# Design review: a minibinder for PsbP

The target is the PsbP protein from Flavobacteriaceae.

Target sequence: MKKTIIGIIIIFLSGLKLFSQNTYTVDKFNISFETTEKLEFSLVETENVASFENDNVAVDIEIIPIEQESKKFRKNLKKGAKEIAKDFGLKKIKDGGKLLKVDNGYYVKGLDFDEGTKYPVIIIAALNYDKGIAYEISIDCYNLNETESNRIINSIKLVK

Starting binder: MKPKIKVEQLLSPLSPAEAREFKRFVRRLRTKRFYRYLYDLLKKNPDNSAIFSFGGVRVRLVLE

Structure prediction before any mutation:
């Protein structure tokens, strides 16, 4: 059964600094993330890719069976993420770190170009051993600052 | 090795949003894993081709 849950976390302002967050969940992929951005969802079933995007950002989540990733990829997600970023032709690829809410996840940051304008791209490699899924995720930050993109990265979690 | 996957767009000119989607698809195709997946899929078809959709973009992939 396929379920896509798009949740909006509405926080009534009881102080000066509370903001609404939207939760984006792909039930079929057992993964979710959060952002204040209002994103349009599409599912590319023939490629097992879920996309969430607007004019400011695109989040692409691809799944594959874990056994189709190399043993080296599974042992070293940092190298896995860097290899994806390099294959994408990203420039100035830098280490990011481990995901906060996913035991087996790592991200890197690089740069790409859209009509001559440079923009950040985040590449994430992650594993869900319970479901036998590997994730290859990209976040294209066409017009999204680093604080907000880091919030997306830090919100990524596996769902049952 | 000379075989390669050709990408043919089946729709009229892309909107800016569709162009971004298409660029991200082409970028993903540059990975060895995704390329091999599509190559194997196309090889199974009698005409070595298939039509793929992502968002509002449709493309034909063909083995040369």
């Amino acid at each position: 059964m396929k379920k896509t849950i798009i949740g909006i976390i509405i926080i009534f302002l009881s102080g000066l600094k509370l903001f609404s967050q939207n939760t984006y969940t792909v039930d079929k992929f057992n993964i979710s993330f959060e952002t204040t951005e209002k994103l349009e969802f599409s599912l590319v079933e023939t490629e097992n890719v879920a996309s969430f995007e607007n004019d400011n950002v695109a989040v692409d989540i691809e799944i594959i069976p874990i056994e189709q990733e190399s043993k080296k990829f599974r042992k070293n997600l940092k190298k896995g993420a860097k290899e994806i970023a390099k294959d994408f032709g990203l420039k100035k690829i830098k280490d990011g770190g481990k995901l906060l809410k996913v035991d087996n996840g790592y991200y890197v940051k690089g740069l790409d170009f859209d009509e001559g304008t440079k923009y950040p791209v985040i590449i994430i490699a992650a594993l869900n051993y319970d479901k036998g899924i590997a994730y290859e995720i990209s976040i294209d930050c066409y017009n999204l600052n680093e604080t907000e993109s880091n919030r997306i990265i830090n919100s990524i979690k596996l769902v049952k | 090795m000379k075989p390669k996957i050709k990408v043919e767009q089946l729709l009229s000119p892309l909107s800016p949003a569709e162009a971004r989607e298409f660029k991200r698809f082409v970028r993903r195709l540059r990975t060895k894993r995704f390329y091999r997946y599509l190559y194997d899929l196309l090889k199974k078809n009698p005409d070595n081709s298939a039509i793929f959709s992502f968002g509002g973009v449709r493309v034909r992939l063909v083995l040369e």

All structures and binding outcomes here are computed predictions, with no measurements behind them.

## Trial 1: position 24

R to H at position 24, in the binder's first helix, is strongly disfavored relative to the starting design. The arginine forms salt bridges with target E53 and D60, hydrogen-bonds to Y142 and lies against A58 and D140. Histidine, shorter and mostly neutral, probably cannot replace that network, and the variant has no reliable modelled placement.

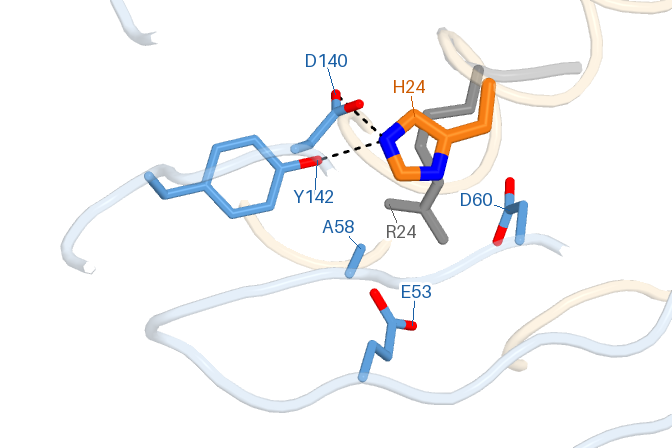
R to H at position 24, with the old side chain gray, the new one orange, and target E53, A58, D60, D140 and Y142 blue. Dashes in these pictures mark polar contacts in a single prediction; the description keeps to bonds found in a majority of the models.

## Trial 2: position 28

R to Y at position 28, a turn further along, is predicted to diminish binding sharply. The arginine pairs with target D60 and E62 and touches V49. Tyrosine lacks the charge for those pairings, though the complex is too uncertain to assign it contacts.

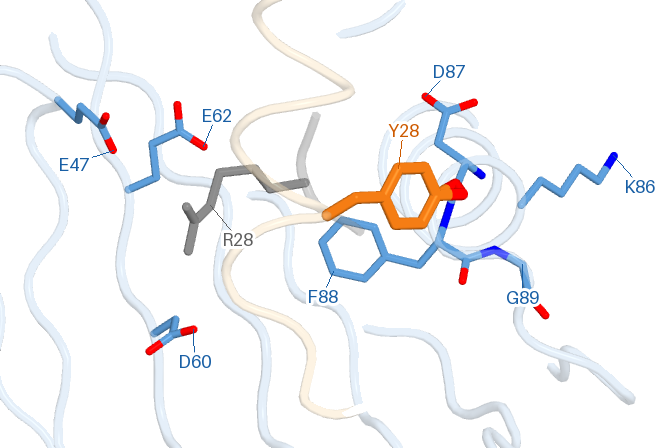
R to Y at position 28, with target D60, E62 and F88.

## Trial 3: position 34

The calculation disfavors F to L at position 34, in the second helix. Phenylalanine only grazes target E62, while leucine meets target E47 in a shifted pose. Salt bridges from binder R28 to target E62 and binder R33 to target E136 disappear, suggesting that the ring helps orient the binder.

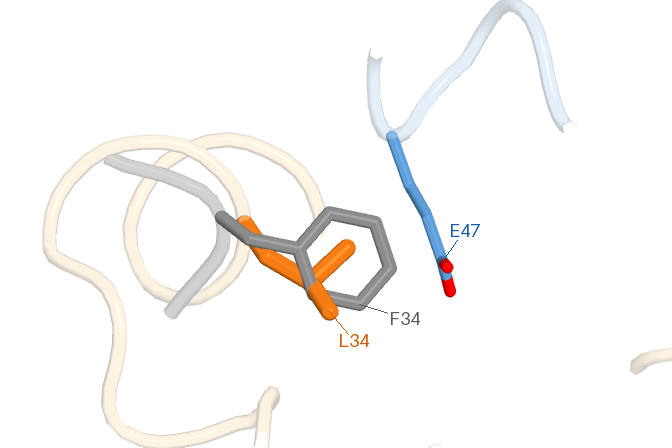
F to L at position 34 beside target E47, with the old binder superimposed on the new pose.

## Trial 4: position 52

F to I at position 52, in the second strand, is predicted to boost binding. Phenylalanine rests on target T46, whereas isoleucine just brushes V44, E45 and T46. Binder R30 gains a hydrogen bond to the target F88 backbone and binder R33 reaches target E69, although binder R28 loses its salt bridge to target E62. Isoleucine's beta-branched shape may suit the strand. The substitution is carried forward.

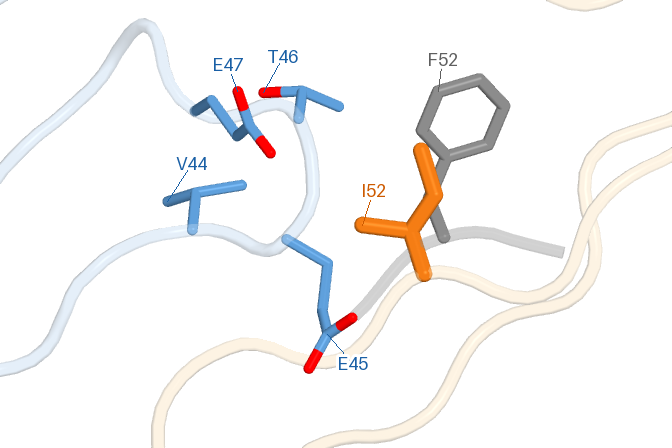
F to I at position 52, with target V44, E45, T46 and E47.

## Trial 5: position 24

Against the new running best, R to Q at position 24 is heavily disfavored. No dependable bound arrangement emerges. Glutamine can donate hydrogen bonds but cannot reproduce arginine's salt bridges to target E53 and D60, so polarity alone seems insufficient.

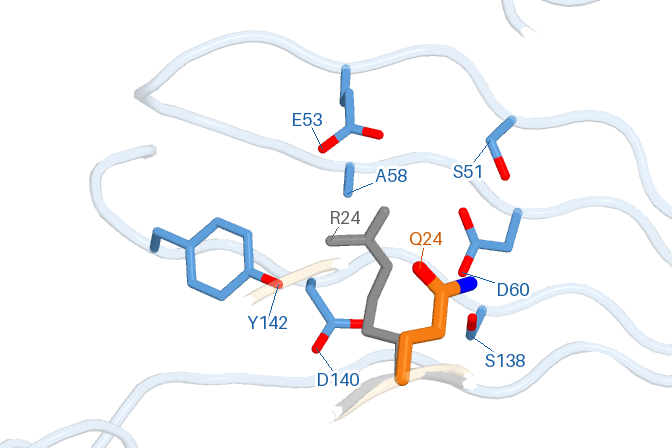
R to Q at position 24, overlaid on the earlier design's pose, with target E53, D60, D140 and Y142.

## Trial 6: position 21

E to R at position 21, in the first helix, brings a large predicted boost in binding. Glutamate puts a negative charge beside target E53, and arginine turns that likely repulsion into a salt bridge. Binder R28 also rearranges, leaving target V49 and D60 for E62, F88 and the E136 backbone. The running best now carries I52 and R21.

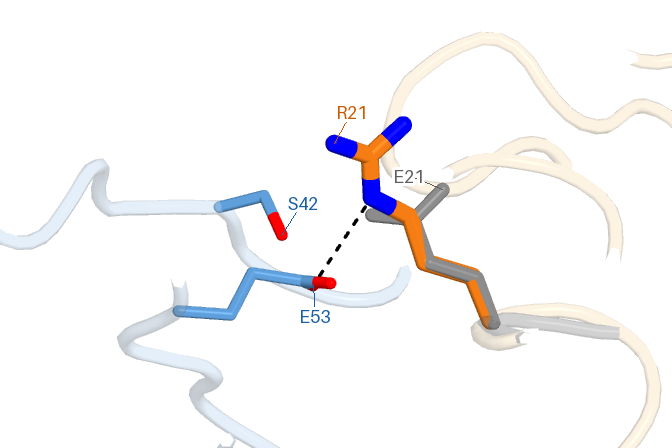
E to R at position 21, with target S42 and E53.

## Trial 7: position 31

T to R at position 31, in the loop between the helices, is disfavored by the calculation. Threonine simply contacts target F88, while arginine adds salt bridges to E69, E83, D87 and E136. However, binder R20 trades its links to target D114 and the D55 backbone for a D55 salt bridge, and binder R28 leaves target F88. These disturbances may outweigh the new charge pairs.

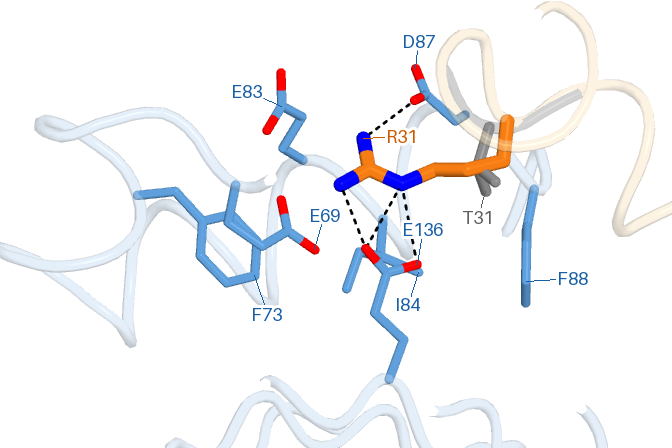
T to R at position 31, with target E69, E83, D87, F88 and E136.

## Trial 8: position 37

Y to Q at position 37, in the second helix, leaves predicted binding essentially unchanged. Both residues touch target T46, and a hydrogen bond to target N48 replaces one to the T46 backbone. The exchange appears roughly even, and the running best keeps tyrosine.

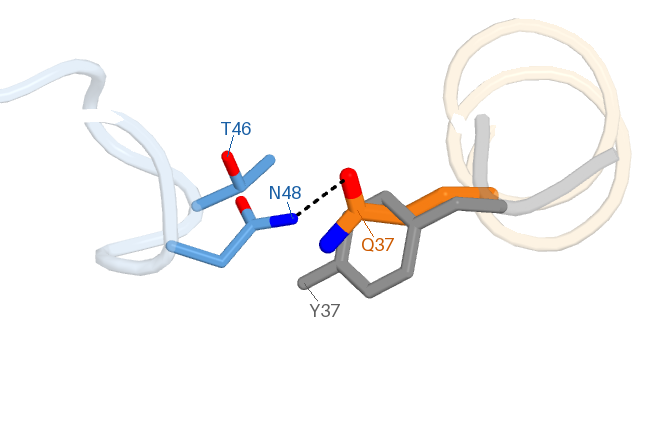
Y to Q at position 37, with target T46 and N48.

## Trial 9: position 34

F to E at position 34 is expected to diminish binding greatly. In the running best, the ring sits against target V49 and E62. Glutamate finds no lasting partner, the binder shifts, and its R28 separates from target E62. Losing the ring and adding an acid near that glutamate probably both contribute.

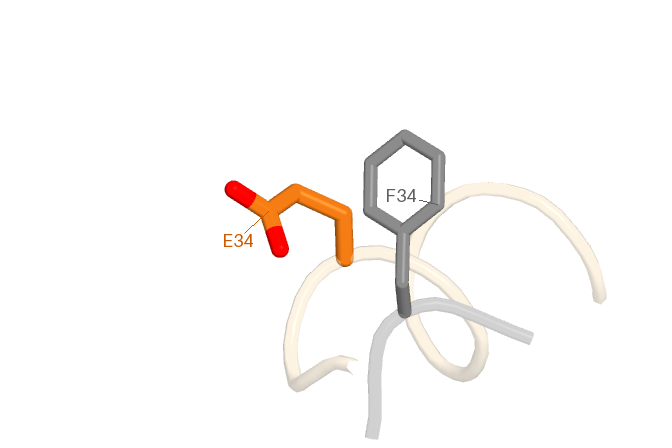
F to E at position 34, with the old binder superimposed on the new pose and no target residue near enough to draw.

## Trial 10: position 20

The calculation strongly disfavors R to Q at position 20, in the first helix. Glutamine preserves contact with target Y142 but gives up the salt bridge to D114 and the hydrogen bond to the D55 backbone. Arginine's charge and reach appear to matter here.

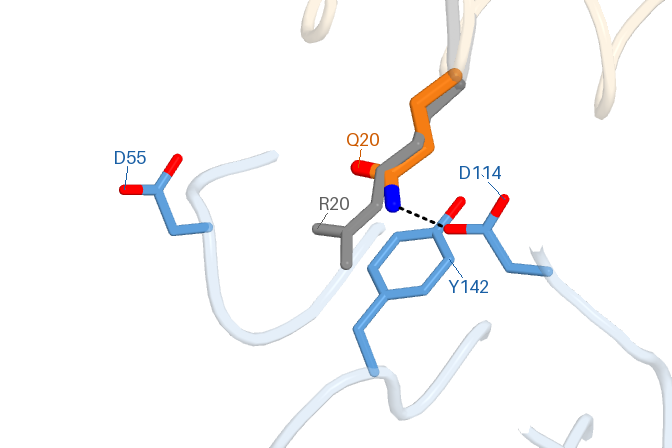
R to Q at position 20, with target D55, D114 and Y142.

## Trial 11: position 52

I to L at position 52 diminishes predicted binding. Leucine settles against target T46, which isoleucine only skims. Since phenylalanine also makes that contact and also trails isoleucine, a preference for strand geometry may matter more than direct packing.

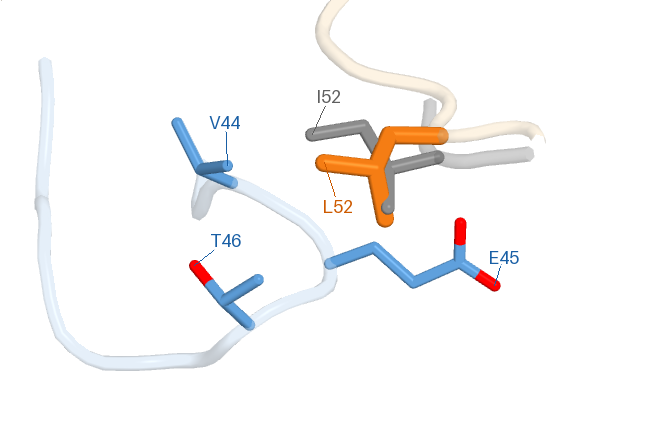
I to L at position 52, with target V44, E45 and T46.

## Trial 12: position 24

R to K at position 24 is disfavored. Lysine retains the salt bridges to target E53 and D60 but loses the Y142 hydrogen bond and the contacts with A58 and D140. The penalty is milder than for histidine or glutamine, suggesting that charge does part of the work and arginine's broad guanidinium group adds more.

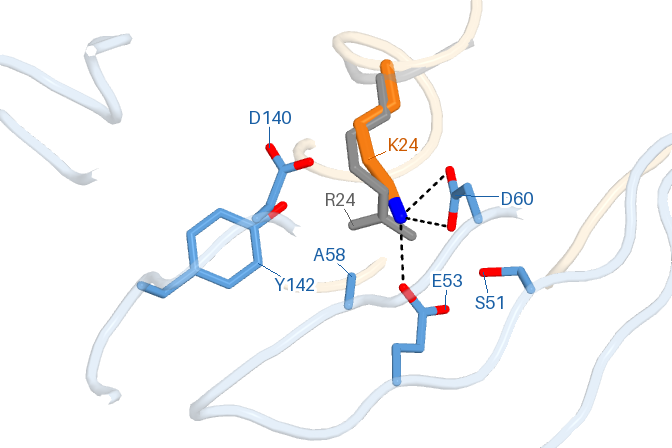
R to K at position 24, with target E53, A58, D60, D140 and Y142.

## Trial 13: position 27

R to M at position 27, in the first helix, is predicted to diminish binding severely. Arginine lies against target F88 while pairing with D112 and D140. Methionine could plausibly mimic the nonpolar contact but not the salt bridges, and the variant cannot be placed with any certainty.

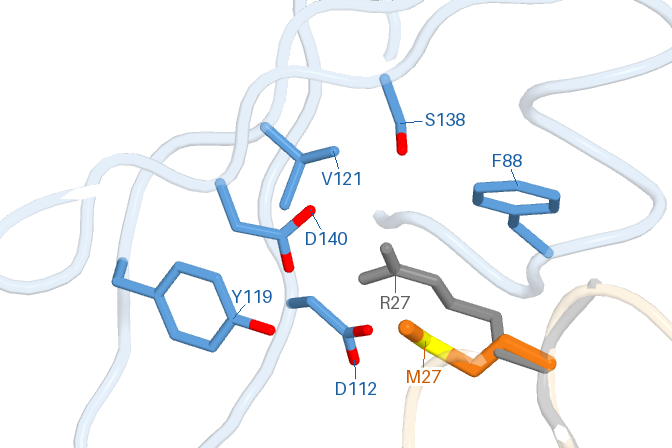
R to M at position 27, overlaid on the earlier design's pose, with target F88, D112 and D140.

## Trial 14: position 54

The calculation disfavors F to V at position 54, in the second strand. Both side chains contact target V44, so the partners alone do not explain the result. The larger ring may bury more nonpolar surface.

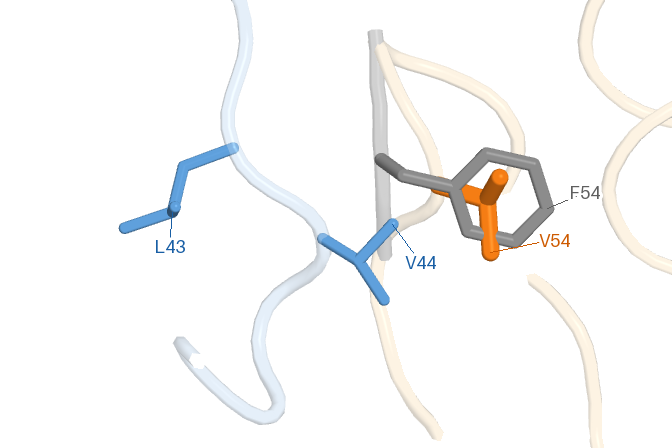
F to V at position 54, with target L43 and V44.

## Trial 15: position 28

A large drop in predicted binding follows R to T at position 28. Threonine still touches target F88 but forfeits the salt bridge to E62 and the hydrogen bonds to S138 and the E136 backbone. A short, neutral residue seems unable to serve these polar partners.

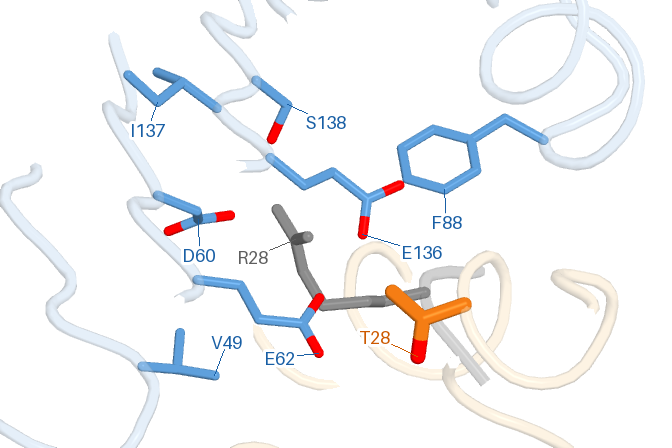
R to T at position 28, with target E62, F88, E136 and S138.

## Trial 16: position 21

R to Y at position 21 is strongly disfavored. Tyrosine leans on target S51, and the salt bridge to E53 is gone. Binder R28 also returns to target V49 and D60. This suggests that the positive charge at position 21 has value beyond removing the original acid.

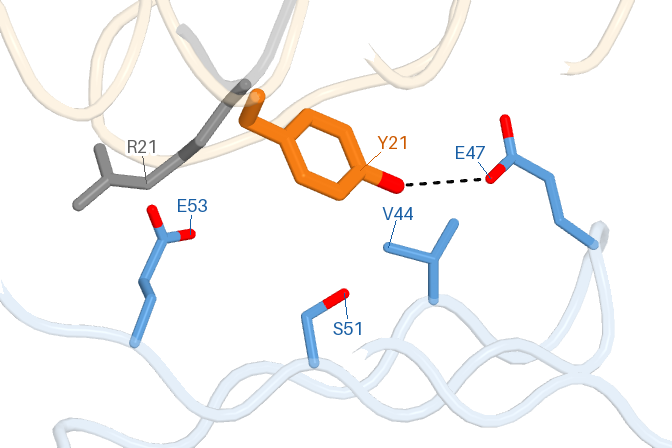
R to Y at position 21, with target S51 and E53.

## Trial 17: position 41

L to A at position 41, in the second helix, is predicted to diminish binding. Leucine has only a glancing contact with target T46, and alanine has no persistent one. So small a difference explains little, though leucine may support the binder's own fold.

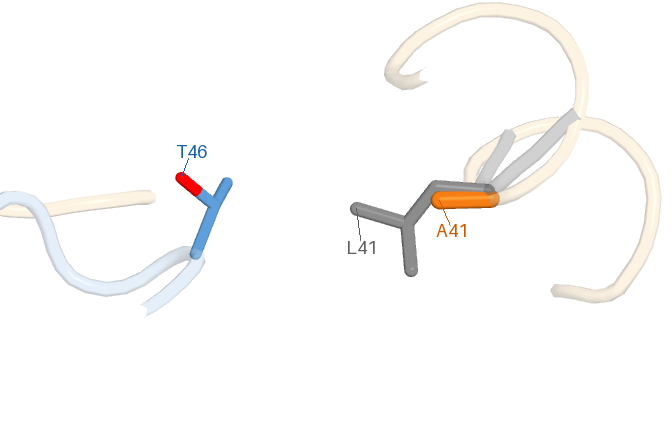
L to A at position 41, with target T46.

## Trial 18: position 23

K to M at position 23, in the first helix, is heavily disfavored by the calculation. Lysine sits at the fringe of target D114 and E115, and methionine holds no stable contact. Direct contacts do not account for so large an effect, but longer-range attraction to these acids might.

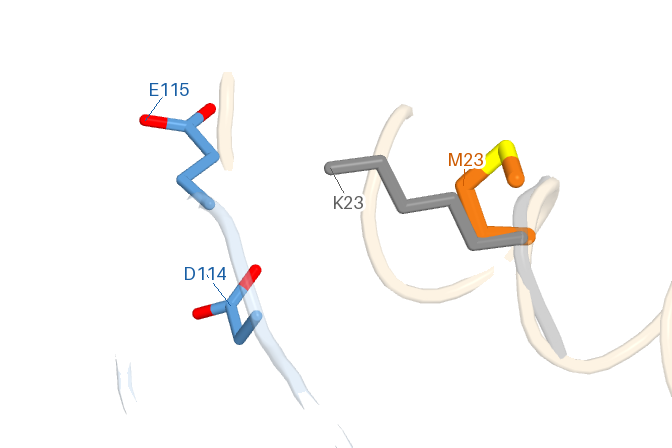
K to M at position 23, with target D114 and E115.

## Trial 19: position 28

R to Y at position 28, now alongside binder R21 and I52, again sharply diminishes predicted binding. Tyrosine keeps the packing against target E62 and F88 without arginine's salt bridge or hydrogen bonds, and binder R20 loses its pairing with target D114. Filling the space appears not to be enough.

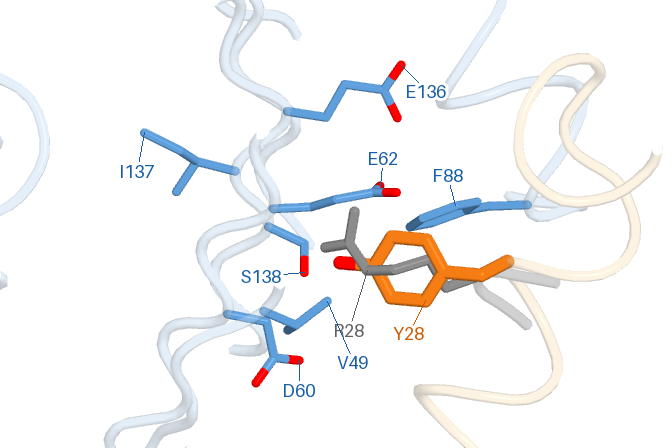
R to Y at position 28, with target E62, F88, E136 and S138.

## The final design

The overall best combines F to I at position 52 with E to R at position 21. The calculation strongly favors it over the start and models its interface with confidence.

Final sequence: MKPKIKVEQLLSPLSPAEARRFKRFVRRLRTKRFYRYLYDLLKKNPDNSAIISFGGVRVRLVLE

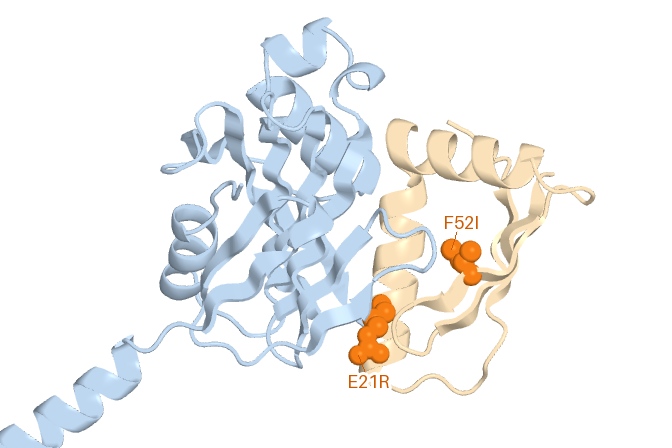
The final complex, with the target pale blue, the binder pale orange, and the substituted binder side chains R21 and I52 as orange spheres.

## What this target wants

The predictions favor a positively charged first helix facing the target's acidic surface. Binder R20 pairs with target D114, R21 with target E53, R24 with target E53 and D60, R27 with target D112 and D140, and R28 with target E62. Every neutral replacement tried at these positions, or at binder K23, carries a large penalty. Even lysine falls short at position 24, where arginine adds hydrogen bonding and packing.

Around this helix, the predictions favor particular nonpolar shapes on the binder: phenylalanine at 34 against target V49 and E62, phenylalanine at 54 against target V44, leucine at 41, and isoleucine at 52. Next to that isoleucine, binder S53 hydrogen-bonds backbone to backbone with target E45. Binder position 37 accepts either tyrosine or glutamine.

The calculation argues against acids at binder positions 21 and 34, smaller side chains at 34, 41 and 54, and arginine at 31. Extra salt bridges are no guarantee of better predicted binding, especially when established contacts move as they form.